Client: What are the sequences?

Consultant: The target is NrdH-redoxin from Arthrobacter: MDPVSGPTPTLELITKNECHLCTDARAVVARVAADLGLAWSETGIDGDAGLTARYGEEIPVVLVDGVPRDFWHIDPVRLRTVLERSMGV

The starting nanobody is: QVQLQESGGGLVQAGGSLRLSCAASGTISRIYQMGWYRQAPGKEREFVATISIDGDTDYADSVKGRFTISRDNAKNTVYLQMNSLKPEDTAVYYCAVFIEDEEAKIYWGQGTQVTVSS

Predicted structure:
């Protein structure tokens, strides 16, 4: 896996319990991250009032470098494009 | 600033059809995803359907085969054709659009009531 010209982007998926769209979103993020050699993390909102207030109506949310880039149905082609741009490729 | 106007809701007999429309207006760069969500009394808002700028669609399992989402990019309008309606489809239906300028933003409509009687 080739290093990028800039810092490696952070990739985070915000989810909640009992979330039907989250299963597909998780699969997309995992596949794109693996293809690009990127680590990623998942953060559940459950039990966190601040995260629930911020993201509760938007779940699932994909954050790249802390910025929301896609919601609900996560488009793998756009996600790859956003990540590649952050990586300088 | 973006405004969303839903229309097409109402009362319909089970087995009937409705077509919802949602037009986005205001200062709009690109709408990457448009969708419909619904909230029945006493329940959380749930996903119904989405359509991407490229025309890719996704549907909740409960509406597959009965509902069809489409969009008119020239008019910034999304539609939901709802066929074979059931009382379980009774809800307030919300239009939502995903617009990206400097960061992704979601705009929600005020909702339109759909009531399906038996």
């Amino acid at each position: 896996m080739d290093p990028v010209s800039g810092p490696t982007p952070t990739l985070e998926l915000i989810t909640k319990n009992e979330c039907h769209l989250c299963t597909d979103a998780r699969a997309v993020v995992a596949r794109v991250a693996a293809d690009l050699g990127l680590a990623w993390s998942e953060t559940g909102i459950d039990g966190d009032a601040g995260l629930t207030a911020r993201y509760g109506e938007e779940i699932p949310v994909v954050l790249v470098d802390g910025v929301p880039r896609d919601f609900w149905h996560i488009d793998p082609v756009r996600l790859r494009t956003v990540l590649e741009r952050s990586m300088g490729v | 600033q973006v405004q969303l106007q839903e229309s097409g809701g109402g009362l319909v007999q089970a087995g009937g059809s409705l077509r919802l429309s949602c037009a986005a207006s205001g200062t709009i760069s690109r709408i990457y995803q448009m969708g419909w969500y619904r909230q029945a009394p006493g329940k959380e808002r749930e996903f119904v359907a989405t359509i991407s700028i490229d025309g890719d669609t996704d549907y909740a399992d409960s509406v597959k085969g009965r509902f069809t989402i489409s969009r008119d990019n020239a008019k910034n309008t999304v539609y939901l054709q709802m066929n074979s309606l059931k009382p379980e489809d009774t809800a307030v239906y919300y239009c939502a659009v995903f617009i990206e300028d400097e960061e992704a933003k979601i705009y929600w409509g005020q909702g339109t009531q759909v009531t399906v009687s038996s």

Numbering runs sequentially along each chain. All structures and binding changes here come from a computer model, not from measurement.

Client: Where does the nanobody sit?

Consultant: On the target's Val67–Phe71 strand, loop residues His20, Glu57, Glu58, Trp72, His73 and Asp75, and helix residues Leu21, Asp24 and Arg78. This starting design is our parent, the design each mutant is built from and compared with.

Client: What does Gln33Arg/Ala96Ser/Ile106Val do?

Consultant: It is predicted to weaken binding. In the parent, CDR1's Gln33 hydrogen-bonds to the target's Asp70 and the backbone of Phe71 and His73, while CDR3's Ala96 and Ile106 lie against Trp72. The mutant has no reliable placement, so the cause is unclear.

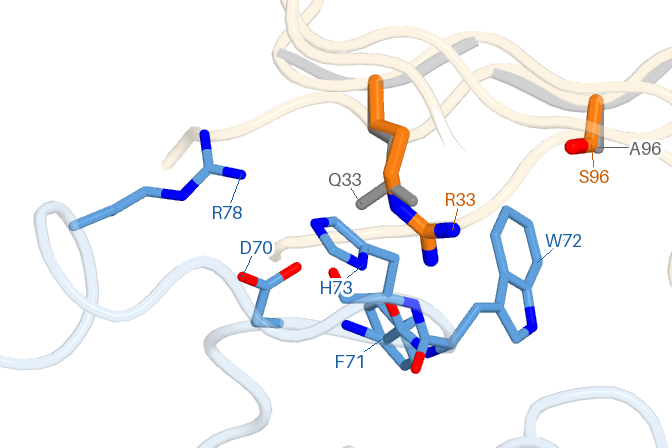
Gln33Arg/Ala96Ser, overlaid on the parent's pose near target Phe71–His73, with old side chains gray, new ones orange and target residues blue. Dashes in these pictures mark polar contacts in a single prediction; the discussion ignores those that don't recur across predictions.

Client: And Thr50Ile/Asp58Ile/Glu103Pro?

Consultant: Predicted affinity is higher, making this the parent. In CDR2, Thr50 only grazed the target's His73, whereas Ile50 rests on Trp72. Asp58 sat near the like-charged target Asp24; Ile58 meets Leu21 and His73. CDR3's Pro103 stays peripheral. Less repulsion and more nonpolar contact may outweigh the lost Gln33–Asp70 and Glu100–Arg69 links from binder to target.

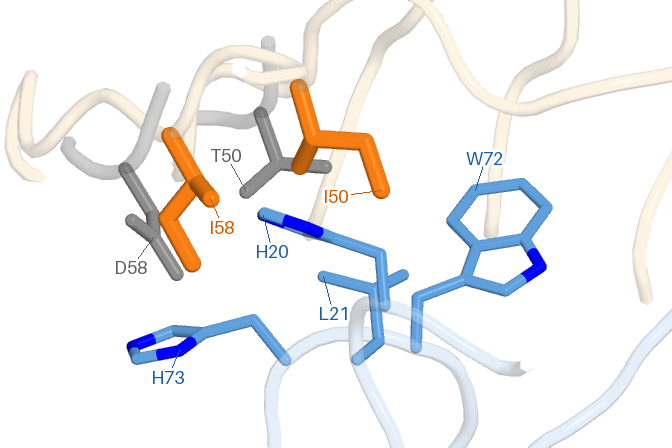
Asp58Ile and Thr50Ile beside target Leu21, Trp72 and His73.

Client: Ile58Phe/Ala104Leu?

Consultant: The calculation disfavors it and finds no dependable pose. CDR3's Ala104 had a backbone hydrogen bond to the target's Pro68 and nestled against Arg69 and Phe71. Either larger side chain might crowd the interface.

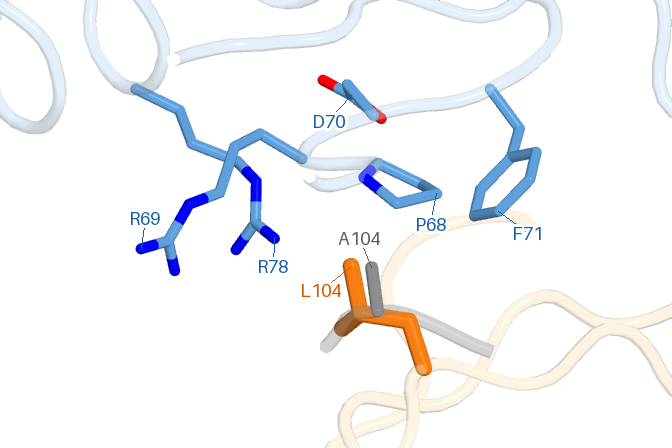
Ala104Leu beside target Pro68–Phe71.

Client: What about Arg30Gly/Glu100Asp?

Consultant: That is predicted to be harmless but no better, so the parent stays. CDR1 position 30 makes no lasting contact either way, and CDR3's shorter Asp100 keeps the salt bridge to the target's Arg78.

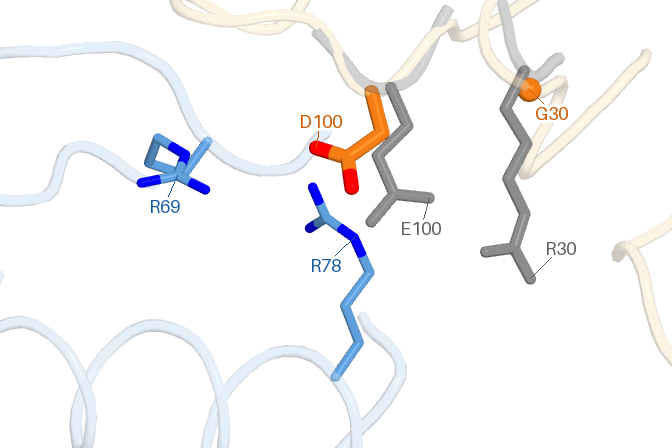
Glu100Asp/Arg30Gly, with target Arg69 and Arg78.

Client: Ala96Leu/Phe98Arg?

Consultant: Predicted affinity is far lower, with no trustworthy pose. Ala96 touched the target's Trp72, and CDR3's Phe98 covered Asp70, Phe71 and Trp72. Added bulk or a charge may suit this aromatic patch poorly.

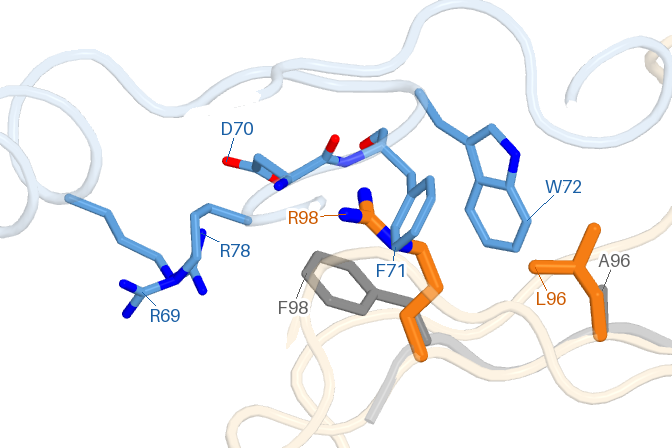
Phe98Arg/Ala96Leu, overlaid on the parent's pose near target Phe71 and Trp72.

Client: How does Ala96Val/Ile106Arg fare?

Consultant: It is expected to reduce affinity sharply. Ile106 lay across the target's Glu58, Phe71 and Trp72. Arginine could in principle pair with Glu58, but no convincing complex emerges. Lost nonpolar packing or crowding by Val96 could be responsible.

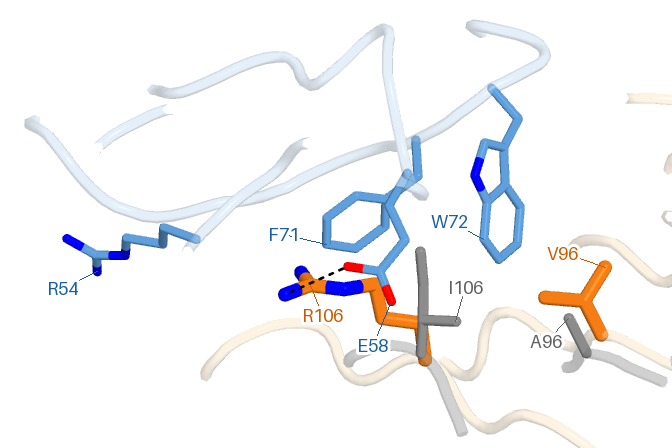
Ile106Arg/Ala96Val near target Glu58, Phe71 and Trp72.

Client: Glu100Trp alone?

Consultant: This is predicted to be harmful. Tryptophan still leans on the target's Arg78 but cannot form glutamate's salt bridge, which suggests the charge matters beyond simple contact.

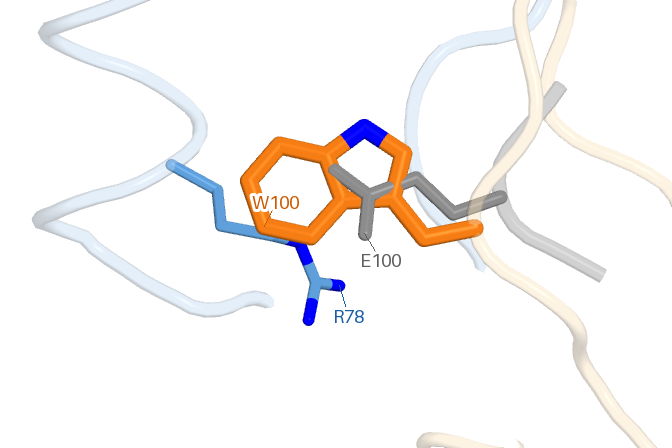
Glu100Trp beside target Arg78.

Client: Tyr59Ser/Glu100Asp?

Consultant: It is predicted to strengthen binding and becomes the parent. Asp100 now forms salt bridges with both Arg69 and Arg78 of the target. In CDR2, Tyr59's backbone hydrogen bond to target His20 gives way to a faint touch. The double bridge is a plausible benefit, but Glu100Asp brought no gain alongside Arg30Gly, so it cannot take sole credit.

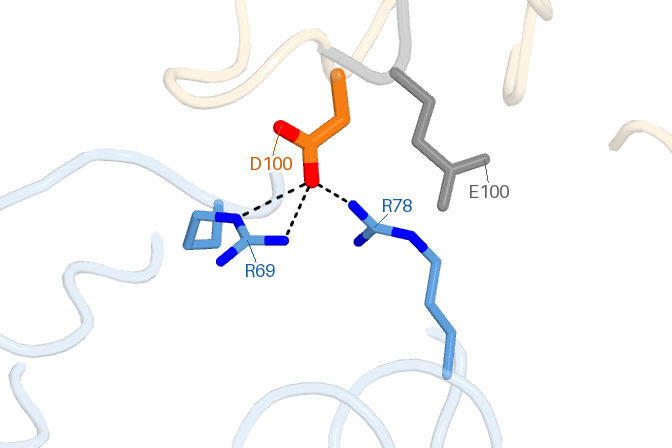
Glu100Asp with target Arg69 and Arg78.

Client: And the reversions Ile50Thr/Asp100Glu?

Consultant: They are predicted to weaken binding greatly. Ile50 reached the target's Leu21, Trp72 and His73; threonine keeps only Trp72. Glu100 holds neither arginine. Both losses may contribute.

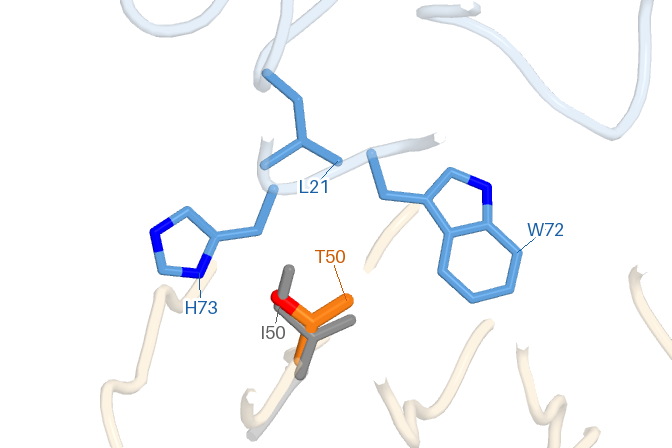
Ile50Thr beside target Leu21, Trp72 and His73.

Client: Val97Thr/Pro103Ile/Ile106Lys?

Consultant: The calculation strongly disfavors this CDR3 mutant and cannot place it reliably. Val97 and Pro103 only brushed the target, so suspicion falls on a charge replacing Ile106 against the target's rings, though the loop's shape could also change.

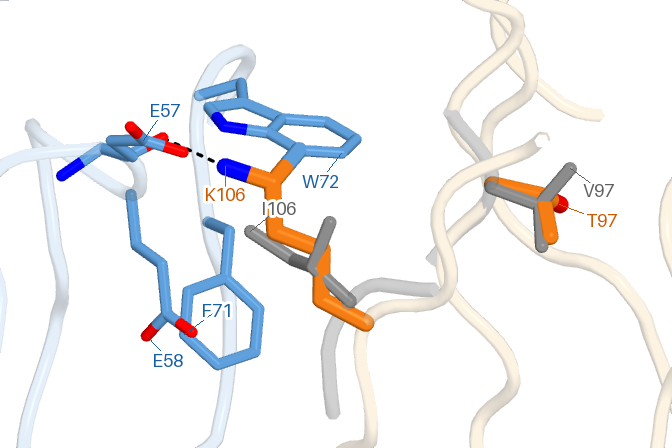
Ile106Lys/Val97Thr near target Glu58, Phe71 and Trp72.

Client: Ile58Arg/Ser59Ala/Ile106Val?

Consultant: Predicted affinity is lower. Position 58 shifts from the target's His73 to Leu21, without bridging to Asp24, and Ala59 loses the light touch on His20. The smaller Val106 keeps isoleucine's partners. These contacts offer no clear explanation.

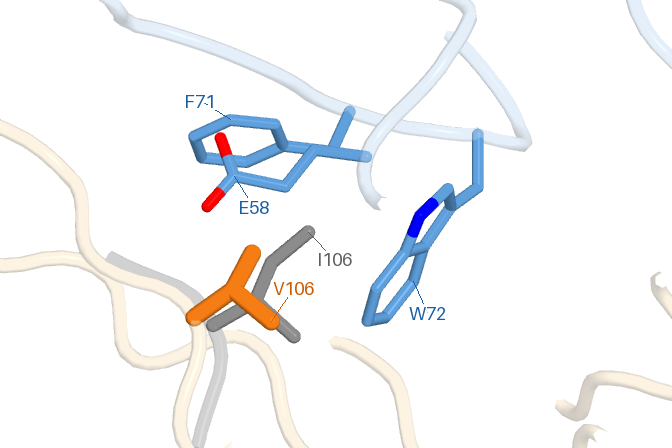
Ile106Val beside target Glu58, Phe71 and Trp72.

Client: What happens with Gln33Val/Lys105Trp?

Consultant: A large drop in affinity is expected, and the pose is uncertain. Valine's side chain cannot make Gln33's hydrogen bonds to the target backbone. CDR3's Lys105 merely skimmed target Phe71, but tryptophan's bulk could matter too.

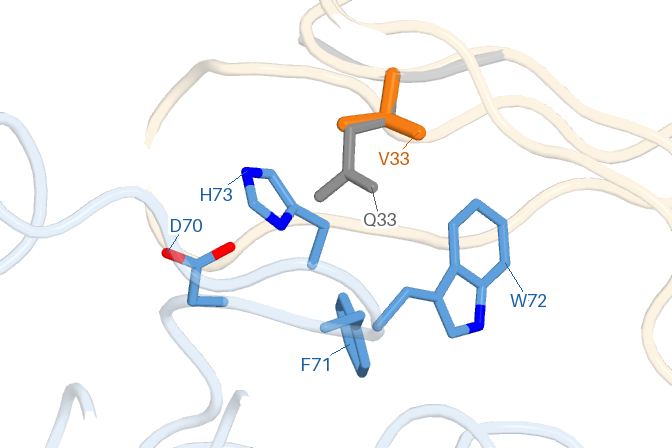
Gln33Val, overlaid on the parent's pose near target Asp70–His73.

Client: Tyr32Arg/Ser52Asn?

Consultant: The pair is predicted to be harmful. CDR1's Tyr32 rested on the target's Arg78. Arg32 gains a salt bridge to Asp75 but puts positive charge beside Arg78, and the binder's Asp100 loses its bridge to Arg69. Those costs may exceed the gains, including a new contact from CDR2's Asn52 to target His73.

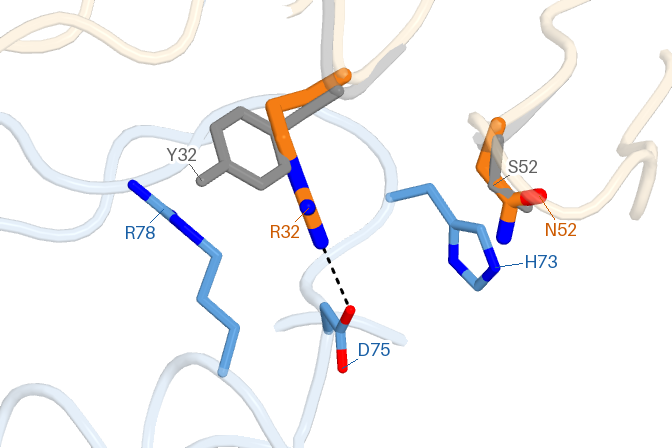
Tyr32Arg/Ser52Asn near target His73, Asp75 and Arg78.

Client: Gln33Glu/Ile58Tyr?

Consultant: Predicted affinity falls steeply. Tyr58 adds a hydrogen bond to the target's His73, but Glu33, though still against Trp72 and His73, loses glutamine's bonds to the backbone. Glutamate has a similar shape yet lacks the amide donor, a likely reason.

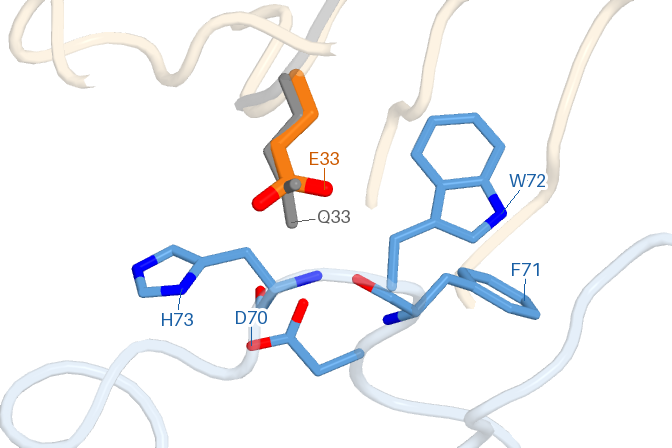
Gln33Glu beside target Asp70–His73.

Client: Val97Ile/Ala104Arg?

Consultant: It is expected to reduce affinity severely, and no credible pose appears. Val97 scarcely met the target's Trp72, while Ala104 sat close against Arg69 and Phe71. Arginine there would plausibly bring both crowding and repulsion.

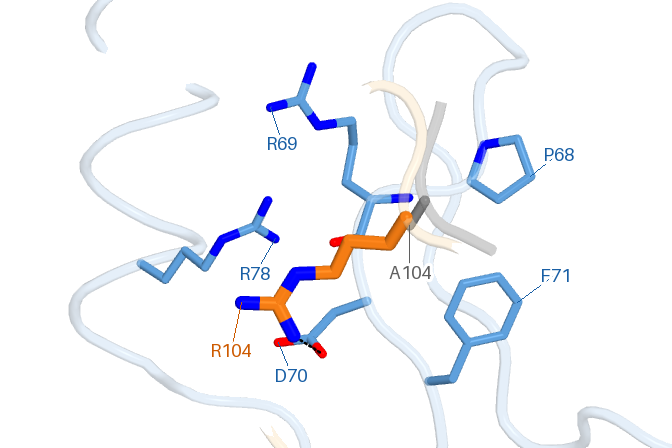
Ala104Arg beside target Pro68–Phe71.

Client: And Phe98Pro?

Consultant: This is predicted to be helpful and is carried forward. Proline keeps contact with the target's Phe71 and Trp72 but leaves Asp70, which the binder's Gln33 hydrogen-bonds to again. Asp100 also settles against target Arg69. The compact ring may make room for these contacts or stiffen CDR3.

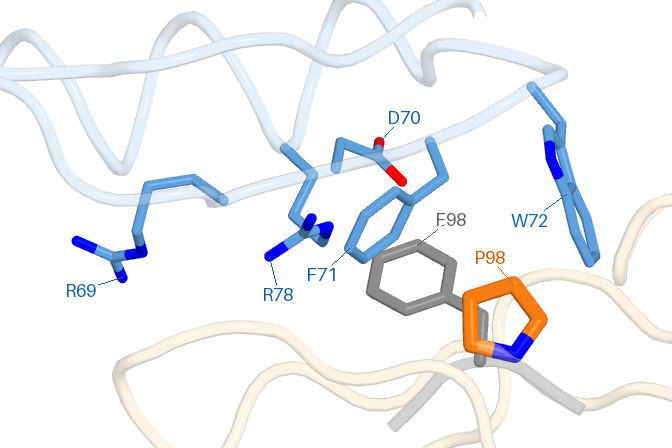
Phe98Pro near target Asp70, Phe71 and Trp72.

Client: Which design is best overall?

Consultant: That mutant, carrying Thr50Ile/Asp58Ile/Tyr59Ser/Phe98Pro/Glu100Asp/Glu103Pro. Its modelled interface is confident, and its predicted affinity is far above the starting design's.

Its sequence is: QVQLQESGGGLVQAGGSLRLSCAASGTISRIYQMGWYRQAPGKEREFVAIISIDGDTISADSVKGRFTISRDNAKNTVYLQMNSLKPEDTAVYYCAVPIDDEPAKIYWGQGTQVTVSS

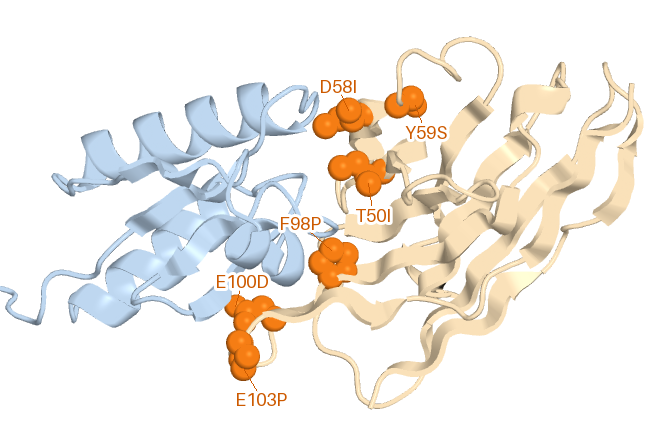
The final complex, target pale blue and binder pale orange, with side chains that differ from the start as orange spheres.

Client: What does this target want from a binder?

Consultant: The predictions favor nonpolar cover for its Phe71 and Trp72, supplied by small Ala96, compact Pro98 and Ile106, with framework Tyr37 and Trp108 also on Trp72. They favor aliphatic Ile50 and Ile58 over the target's Leu21, Gln33's amide against the Phe71–His73 backbone, and small Ala104 along the strand. The target's Arg69 and Arg78 suit acidic partners: Asp100 for both, Glu102 for Arg69.

They argue against losing the acid at binder position 100. More tentatively, since these substitutions came in combinations, they discourage replacing Gln33, enlarging 96 or 104, an acid at 58, and positive charge at 32, 98, 104 or 106.